Q: The target is a phage protein of the Gp13 family, from an unclassified Pseudomonas: MRLHKANYLHLYQAALNLAPSDREEMDRVKPGRCPIQVLTASSNDPTAKAVTDERGNVLAVGGTPGTCIWFVHTTHAEALSARDKLRLFWILRDYLKSLTGHLHVHAYTNIVSLANEKHIKLLNALGATWGGYKRAYDDTRFRQFYF

The starting antibody Fv, numbered sequentially along each chain: VH: EVQLQESGPSLVKPSQTLSLTCSVTGDSITDDAWSWIRKFPGNKLEYMGYIYNEERKKYHPSLKSRISITRDTSKNQYYLQLNSVTTEDTATYYCARFPLDYWGQGTSVTVSS VL: DIVLTQSPATLSVTPGDSVSLSCRASQSVSNVVHWYQQKSHESPRLLIKYASTLESGIPSRFSGSGSGTDFTLSINSVETEDFGMYFCQQGYNFPFTFGGGTKLEIK

A model of the two together, with the target as the first chain:
Amino acid sequence: MRLHKANYLHLYQAALNLAPSDREEMDRVKPGRCPIQVLTASSNDPTAKAVTDERGNVLAVGGTPGTCIWFVHTTHAEALSARDKLRLFWILRDYLKSLTGHLHVHAYTNIVSLANEKHIKLLNALGATWGGYKRAYDDTRFRQFYF
Amino acid sequence: EVQLQESGPSLVKPSQTLSLTCSVTGDSITDDAWSWIRKFPGNKLEYMGYIYNEERKKYHPSLKSRISITRDTSKNQYYLQLNSVTTEDTATYYCARFPLDYWGQGTSVTVSS
Amino acid sequence: DIVLTQSPATLSVTPGDSVSLSCRASQSVSNVVHWYQQKSHESPRLLIKYASTLESGIPSRFSGSGSGTDFTLSINSVETEDFGMYFCQQGYNFPFTFGGGTKLEIK
């Protein structure tokens, strides 16, 4: 399991295999977007990263453009054993530590839907702190998080 | 700036293997995926396939039995091999970065006895 | 395979005219359609990505629209350097496919 700089193919493949919870979250933020365009738009972003398994399947992609932090999982990540899900978590955690370098600097932020329970659980486990609430187009509520 | 240049023979006999080289500058081929496209007489374009690495390739289904795309990271080059060619493989061949934002100049290949 | 049908096959215009080129997909490709220009003896040049996003360095007289199955490339006030072939391409599903092209020629 390896962390790479993301290229167009990593982002394209993540879009084709986007985890259902992340696909739903994409629509909550702004409905009607194409996952291929949304993810591959980051292909020239130097902060974009991909995590792959030993076979080259894309498990996760994400980035830190400016003060924004974002990441999504694939169905390949959902299919991992409990042991390999823990390996993926450690790669993500170690990467976040390399970015902040310090305790609780609040260098990066984004929003997450209150309906996205799996993502909220992951953000807590990675050490996120929490801010205020936001509303989307419908009654969907989001909460700001920080790293 | 990323630049691509095709090289190889301009004439190949039927039943032989067409072999082309793409030389890449301004980018490491290990950082991206790389494509081959061909343009037939009559302006029809066909996406032949791409390579990211030795385990991550895709080929057009109609070519799958005859095509091989490989790379040499030490030379920053990638290659097309097309086996058992016929006159129907006569085309201009292009290398390009996936997702086709940078193209080579193209090389004309004629398959004729 | 997703078939892209471009029309017209040939479009004859006078410099200064405004034109629209059509690309129709056999099934939805969302907005993952890209447009290329190819002049004689040159390689294709990316003009428009994701149906409507202008590539850096491309003149603003080029624009694109569409989603799903119907896509349009527009050229406002054609210039002499714009004559040549125009291709649409879908990047939605492999194998990626191209339209048959539209030749833009001087009247």

A: All structures and binding effects here are computed by a model, not measured.

Q: The first round changes light phenylalanine 94 to leucine and light proline 95 to serine, in CDR-L3. Phe94 grazes target Tyr12, while Pro95 has no lasting contact. What happens?

A: Predicted binding is improved, and both edits carry forward. Leu94 rests against target Tyr12, whose hydrogen bonding moves from the backbone of light Tyr92 to that of light Gly91 and Asn93. Light Tyr50 replaces Tyr92 against target Ile36, and light Ser30 eases off target Cys34. The loop may settle better with a smaller side chain and no proline, but neither edit can be credited alone.

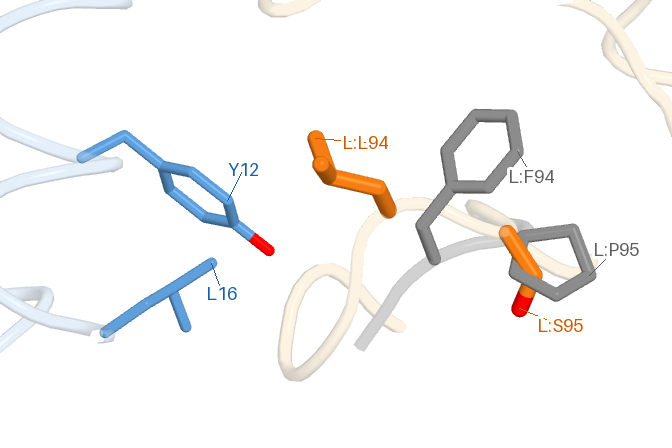
Light phenylalanine 94 to leucine and proline 95 to serine by target Tyr12 and Leu16, with old side chains gray, new ones orange and target residues blue. Throughout, dashed lines are the polar contacts of just the one model drawn; some don't hold up in repeat predictions, and the text doesn't count them.

Q: What about light valine 32 to phenylalanine? This CDR-L1 valine lies against target Ile36.

A: It underperforms the best design so far by a wide margin in silico, and is dropped. The model cannot place the antibody reliably. Probably the ring is too large for the space beside Ile36.

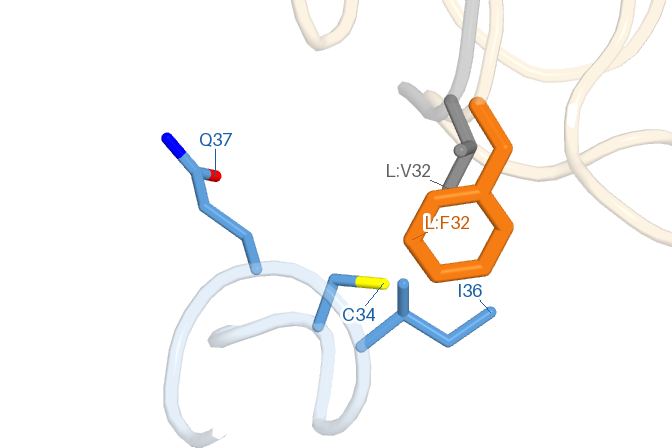
Light valine 32 to phenylalanine, overlaid on the earlier pose, near target Cys34, Ile36 and Gln37.

Q: Next come light asparagine 31 to phenylalanine and light tyrosine 50 to leucine. Asn31 hydrogen-bonds to target Gln37. Tyr50, in CDR-L2, lies against target Ile36 and Gln37 and hydrogen-bonds to target Tyr8 and Thr40.

A: Predicted binding is sharply reduced, so neither stays. No dependable pose emerges. Losing the amide that pairs with Gln37, losing the ring at 50, or both could be responsible.

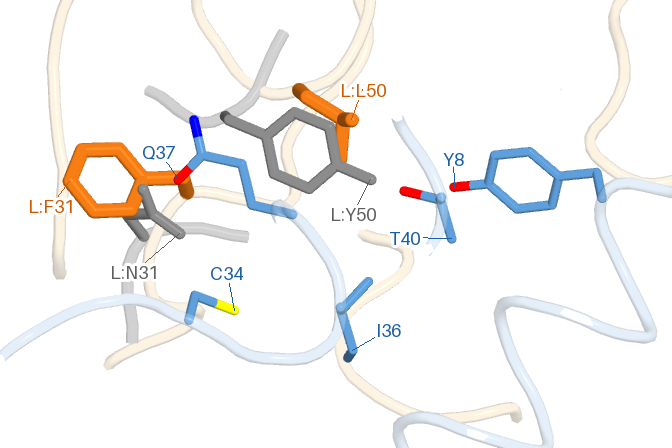
Light asparagine 31 to phenylalanine and tyrosine 50 to leucine, near target Tyr8, Ile36, Gln37 and Thr40.

Q: And light serine 30 to leucine with light tyrosine 50 to arginine? Ser30 only brushes target Cys34, and Tyr50 has the contacts just described.

A: The pair underperforms heavily in silico and is discarded. The binding arrangement is uncertain. A flexible, charged arginine may be a poor cover for the nonpolar Ile36, though Leu30 could share the blame.

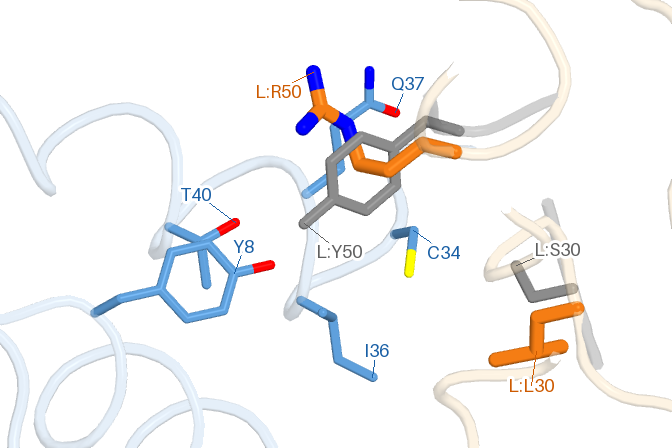
Light serine 30 to leucine and tyrosine 50 to arginine, overlaid on the earlier pose, near target Cys34, Ile36 and Gln37.

Q: This round takes heavy aspartate 31 to arginine and light tyrosine 50 to phenylalanine. Asp31, in CDR-H1, hydrogen-bonds through its backbone to target Asn7. Tyr50 still touches target Tyr8, Ile36, Gln37 and Thr40.

A: Together they outperform the best design so far in silico, and both are kept. Arg31 retains the backbone bond. Phe50 gives up the hydrogen bonds but stays against Ile36 and Gln37, suggesting that the ring matters more than the hydroxyl. The contacts do not explain the gain, which could come from either edit.

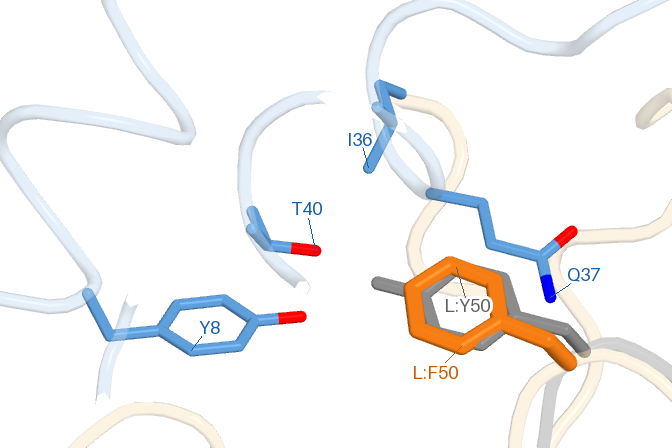
Light tyrosine 50 to phenylalanine, with target Tyr8, Ile36, Gln37 and Thr40.

Q: How does heavy arginine 56 to asparagine fare? In the best design so far, this CDR-H2 arginine leans on Gly56 in a target loop.

A: Predicted binding is improved, and the edit carries forward. Asn56 hydrogen-bonds to target Gln13, as does heavy Tyr50 now. Heavy Tyr52 trades its hydrogen bond to target His10 for close packing. A short amide, able to both donate and accept hydrogen bonds, likely suits Gln13 better than a long, charged chain.

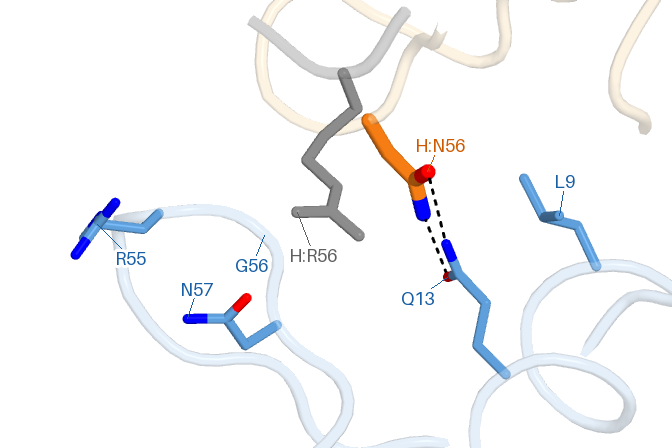
Heavy arginine 56 to asparagine, near target Leu9, Gln13, Arg55 and Gly56.

Q: Now take heavy aspartate 32 to threonine and heavy alanine 33 to tryptophan. In CDR-H1, Asp32 skims target Asn7 and Ala33 sits against target Leu9.

A: Predicted binding is greatly reduced, and both are rejected. The model finds no convincing placement. Tryptophan plausibly overfills the space at Leu9, although the threonine's effect cannot be separated out.

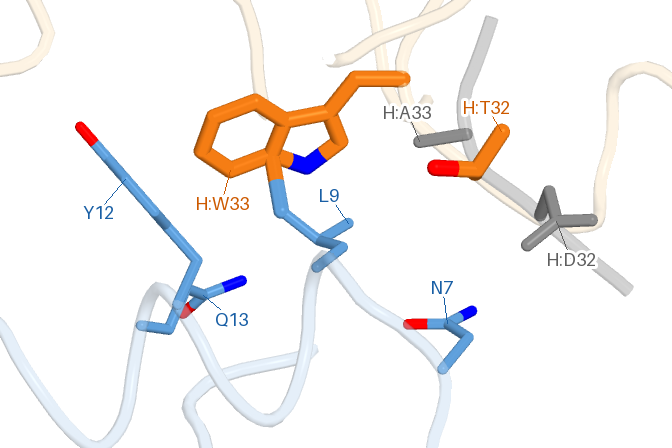
Heavy aspartate 32 to threonine and alanine 33 to tryptophan, near target Asn7, Leu9, Tyr12 and Gln13.

Q: What of heavy phenylalanine 98 to tyrosine with light phenylalanine 50 to methionine? Phe98, in CDR-H3, nestles among target Tyr8, Leu9 and Tyr12, while Phe50 covers target Ile36 and Gln37.

A: This variant underperforms badly in silico and goes no further. Its pose is unresolved. The added hydroxyl may not fit a largely nonpolar site, or methionine may be a poor substitute for a flat ring.

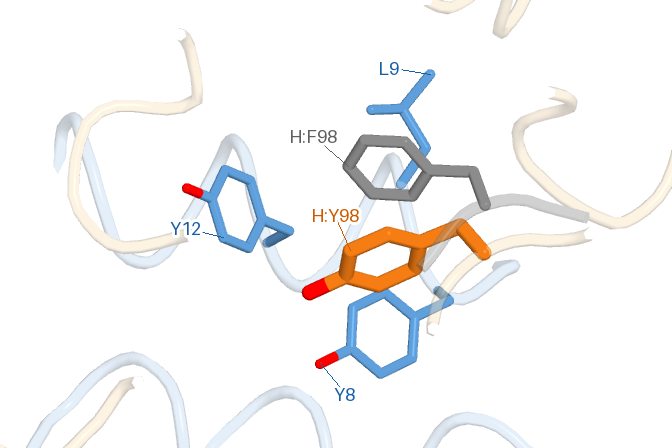
Heavy phenylalanine 98 to tyrosine, overlaid on the earlier pose, with target Tyr8, Leu9 and Tyr12.

Q: Suppose the only edit is heavy aspartate 32 to glutamate, where the aspartate just reaches target Asn7.

A: Predicted binding is essentially unchanged, so aspartate stays. Glu32 makes only glancing contact with target Asn7 and Tyr8. The longer acid apparently finds no useful partner.

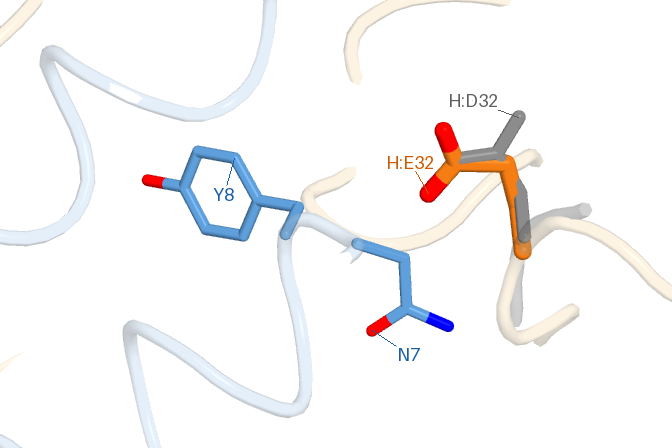
Heavy aspartate 32 to glutamate, beside target Asn7 and Tyr8.

Q: And heavy phenylalanine 98 to leucine, replacing the ring that meets target Tyr8, Leu9 and Tyr12?

A: Predicted binding is much reduced, and phenylalanine remains. Leu98 keeps Tyr8 but loses Leu9 and Tyr12. Being hydrophobic seems insufficient here, as spanning these residues probably takes the breadth of a ring.

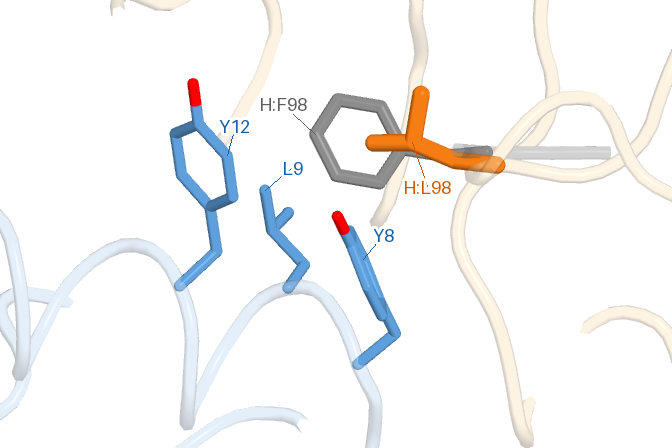
Heavy phenylalanine 98 to leucine, with target Tyr8, Leu9 and Tyr12.

Q: Another round pairs heavy alanine 33 to leucine with light asparagine 93 to glutamate. Ala33 touches target Leu9, and the backbone of Asn93 hydrogen-bonds to target Tyr12.

A: In silico it underperforms by a large margin, so neither is adopted. No trustworthy complex is predicted. As with tryptophan, crowding at heavy 33 is plausible, but the new charge on CDR-L3 could also be at fault.

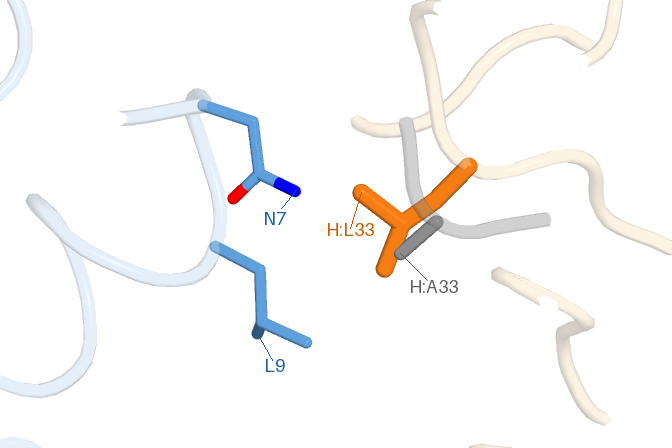
Heavy alanine 33 to leucine, near target Asn7 and Leu9.

Q: What does heavy proline 99 to aspartate do? This CDR-H3 proline rests on target Tyr8.

A: Predicted binding is strongly reduced, and proline is retained. Asp99 still meets Tyr8, but the pose shifts and heavy Tyr50 loses its hydrogen bond to target Gln13. Proline likely holds the loop in shape and offers the aromatic ring a better surface than a carboxylate does.

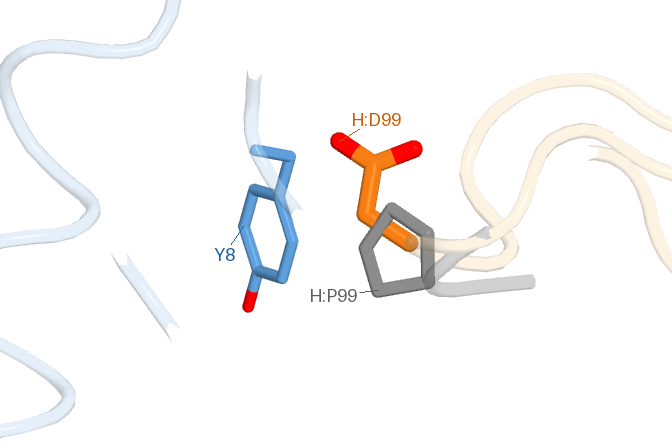
Heavy proline 99 to aspartate, against target Tyr8.

Q: How about light serine 30 to aspartate, where the CDR-L1 serine has only faint contact with target Cys34?

A: It performs about the same in silico, so serine stays. Asp30 sits more closely against Cys34, but this contact seems to contribute little.

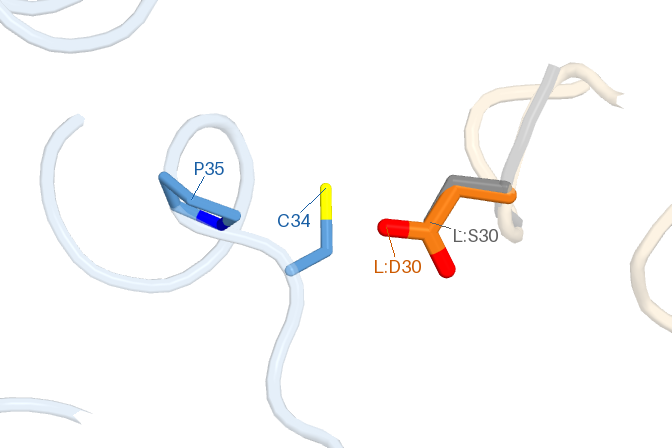
Light serine 30 to aspartate, beside target Cys34 and Pro35.

Q: Then consider heavy aspartate 32 to leucine and heavy tyrosine 52 to histidine. Asp32 grazes target Asn7, and Tyr52, in CDR-H2, lies across target Leu9 and His10.

A: The pair underperforms in silico and is set aside. Leu32 presses against Asn7, while His52 hydrogen-bonds to Asn7 and keeps Leu9 but loses His10. That loss may outweigh the new contacts, or leucine may suit the polar Asn7 poorly.

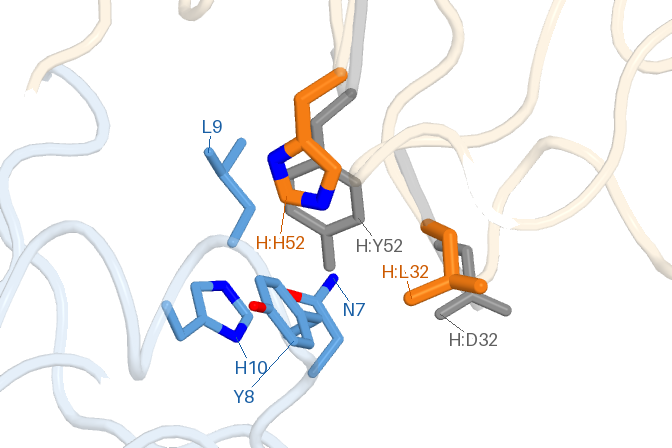
Heavy aspartate 32 to leucine and tyrosine 52 to histidine, with target Asn7, Tyr8, Leu9 and His10.

Q: Which design is best overall?

A: The one carrying heavy Arg31 and Asn56 with light Phe50, Leu94 and Ser95. It far outperforms the start in silico, with a confidently predicted interface: VH: EVQLQESGPSLVKPSQTLSLTCSVTGDSITRDAWSWIRKFPGNKLEYMGYIYNEENKKYHPSLKSRISITRDTSKNQYYLQLNSVTTEDTATYYCARFPLDYWGQGTSVTVSS VL: DIVLTQSPATLSVTPGDSVSLSCRASQSVSNVVHWYQQKSHESPRLLIKFASTLESGIPSRFSGSGSGTDFTLSINSVETEDFGMYFCQQGYNLSFTFGGGTKLEIK

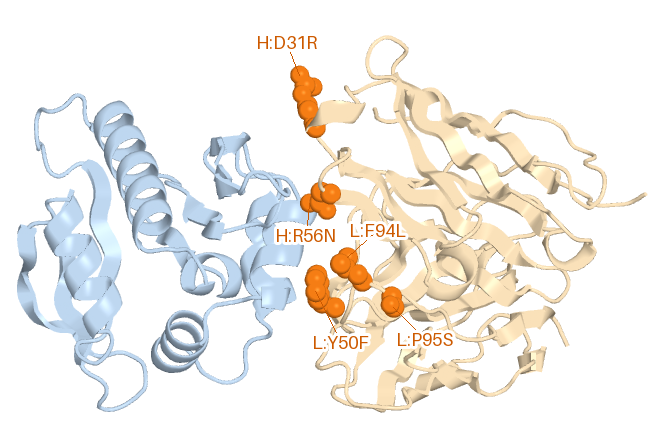
The final complex, with the target pale blue, the binder pale orange and side chains that differ from the start as orange spheres.

Q: What does this target want from a binder?

A: The predictions favor close nonpolar cover of two helical patches. At the first, heavy Phe98 spans target Tyr8, Leu9 and Tyr12, and heavy Pro99 backs Tyr8. Small heavy Ala33 and aromatic heavy Tyr50 and Tyr52 surround target Leu9, while light Leu94 meets target Tyr12 and Leu16. At the second, compact light Val32 touches target Ile36, and a ring at light 50 covers target Ile36 and Gln37 with no need for a hydroxyl.

For polar partners, they favor amides facing glutamines: heavy Asn56 with target Gln13, and light Asn31 with target Gln37. Backbone bonds tie heavy 31 to target Asn7, and light 91 and 93 to target Tyr12. Swapping in glutamate at heavy 32 or aspartate at light 30 makes little predicted difference.

They disfavor phenylalanine at light 32, leucine at heavy 98 and aspartate at heavy 99. Enlarging heavy 33 or removing the ring at light 50 also looks unwise, though that evidence comes only from paired edits.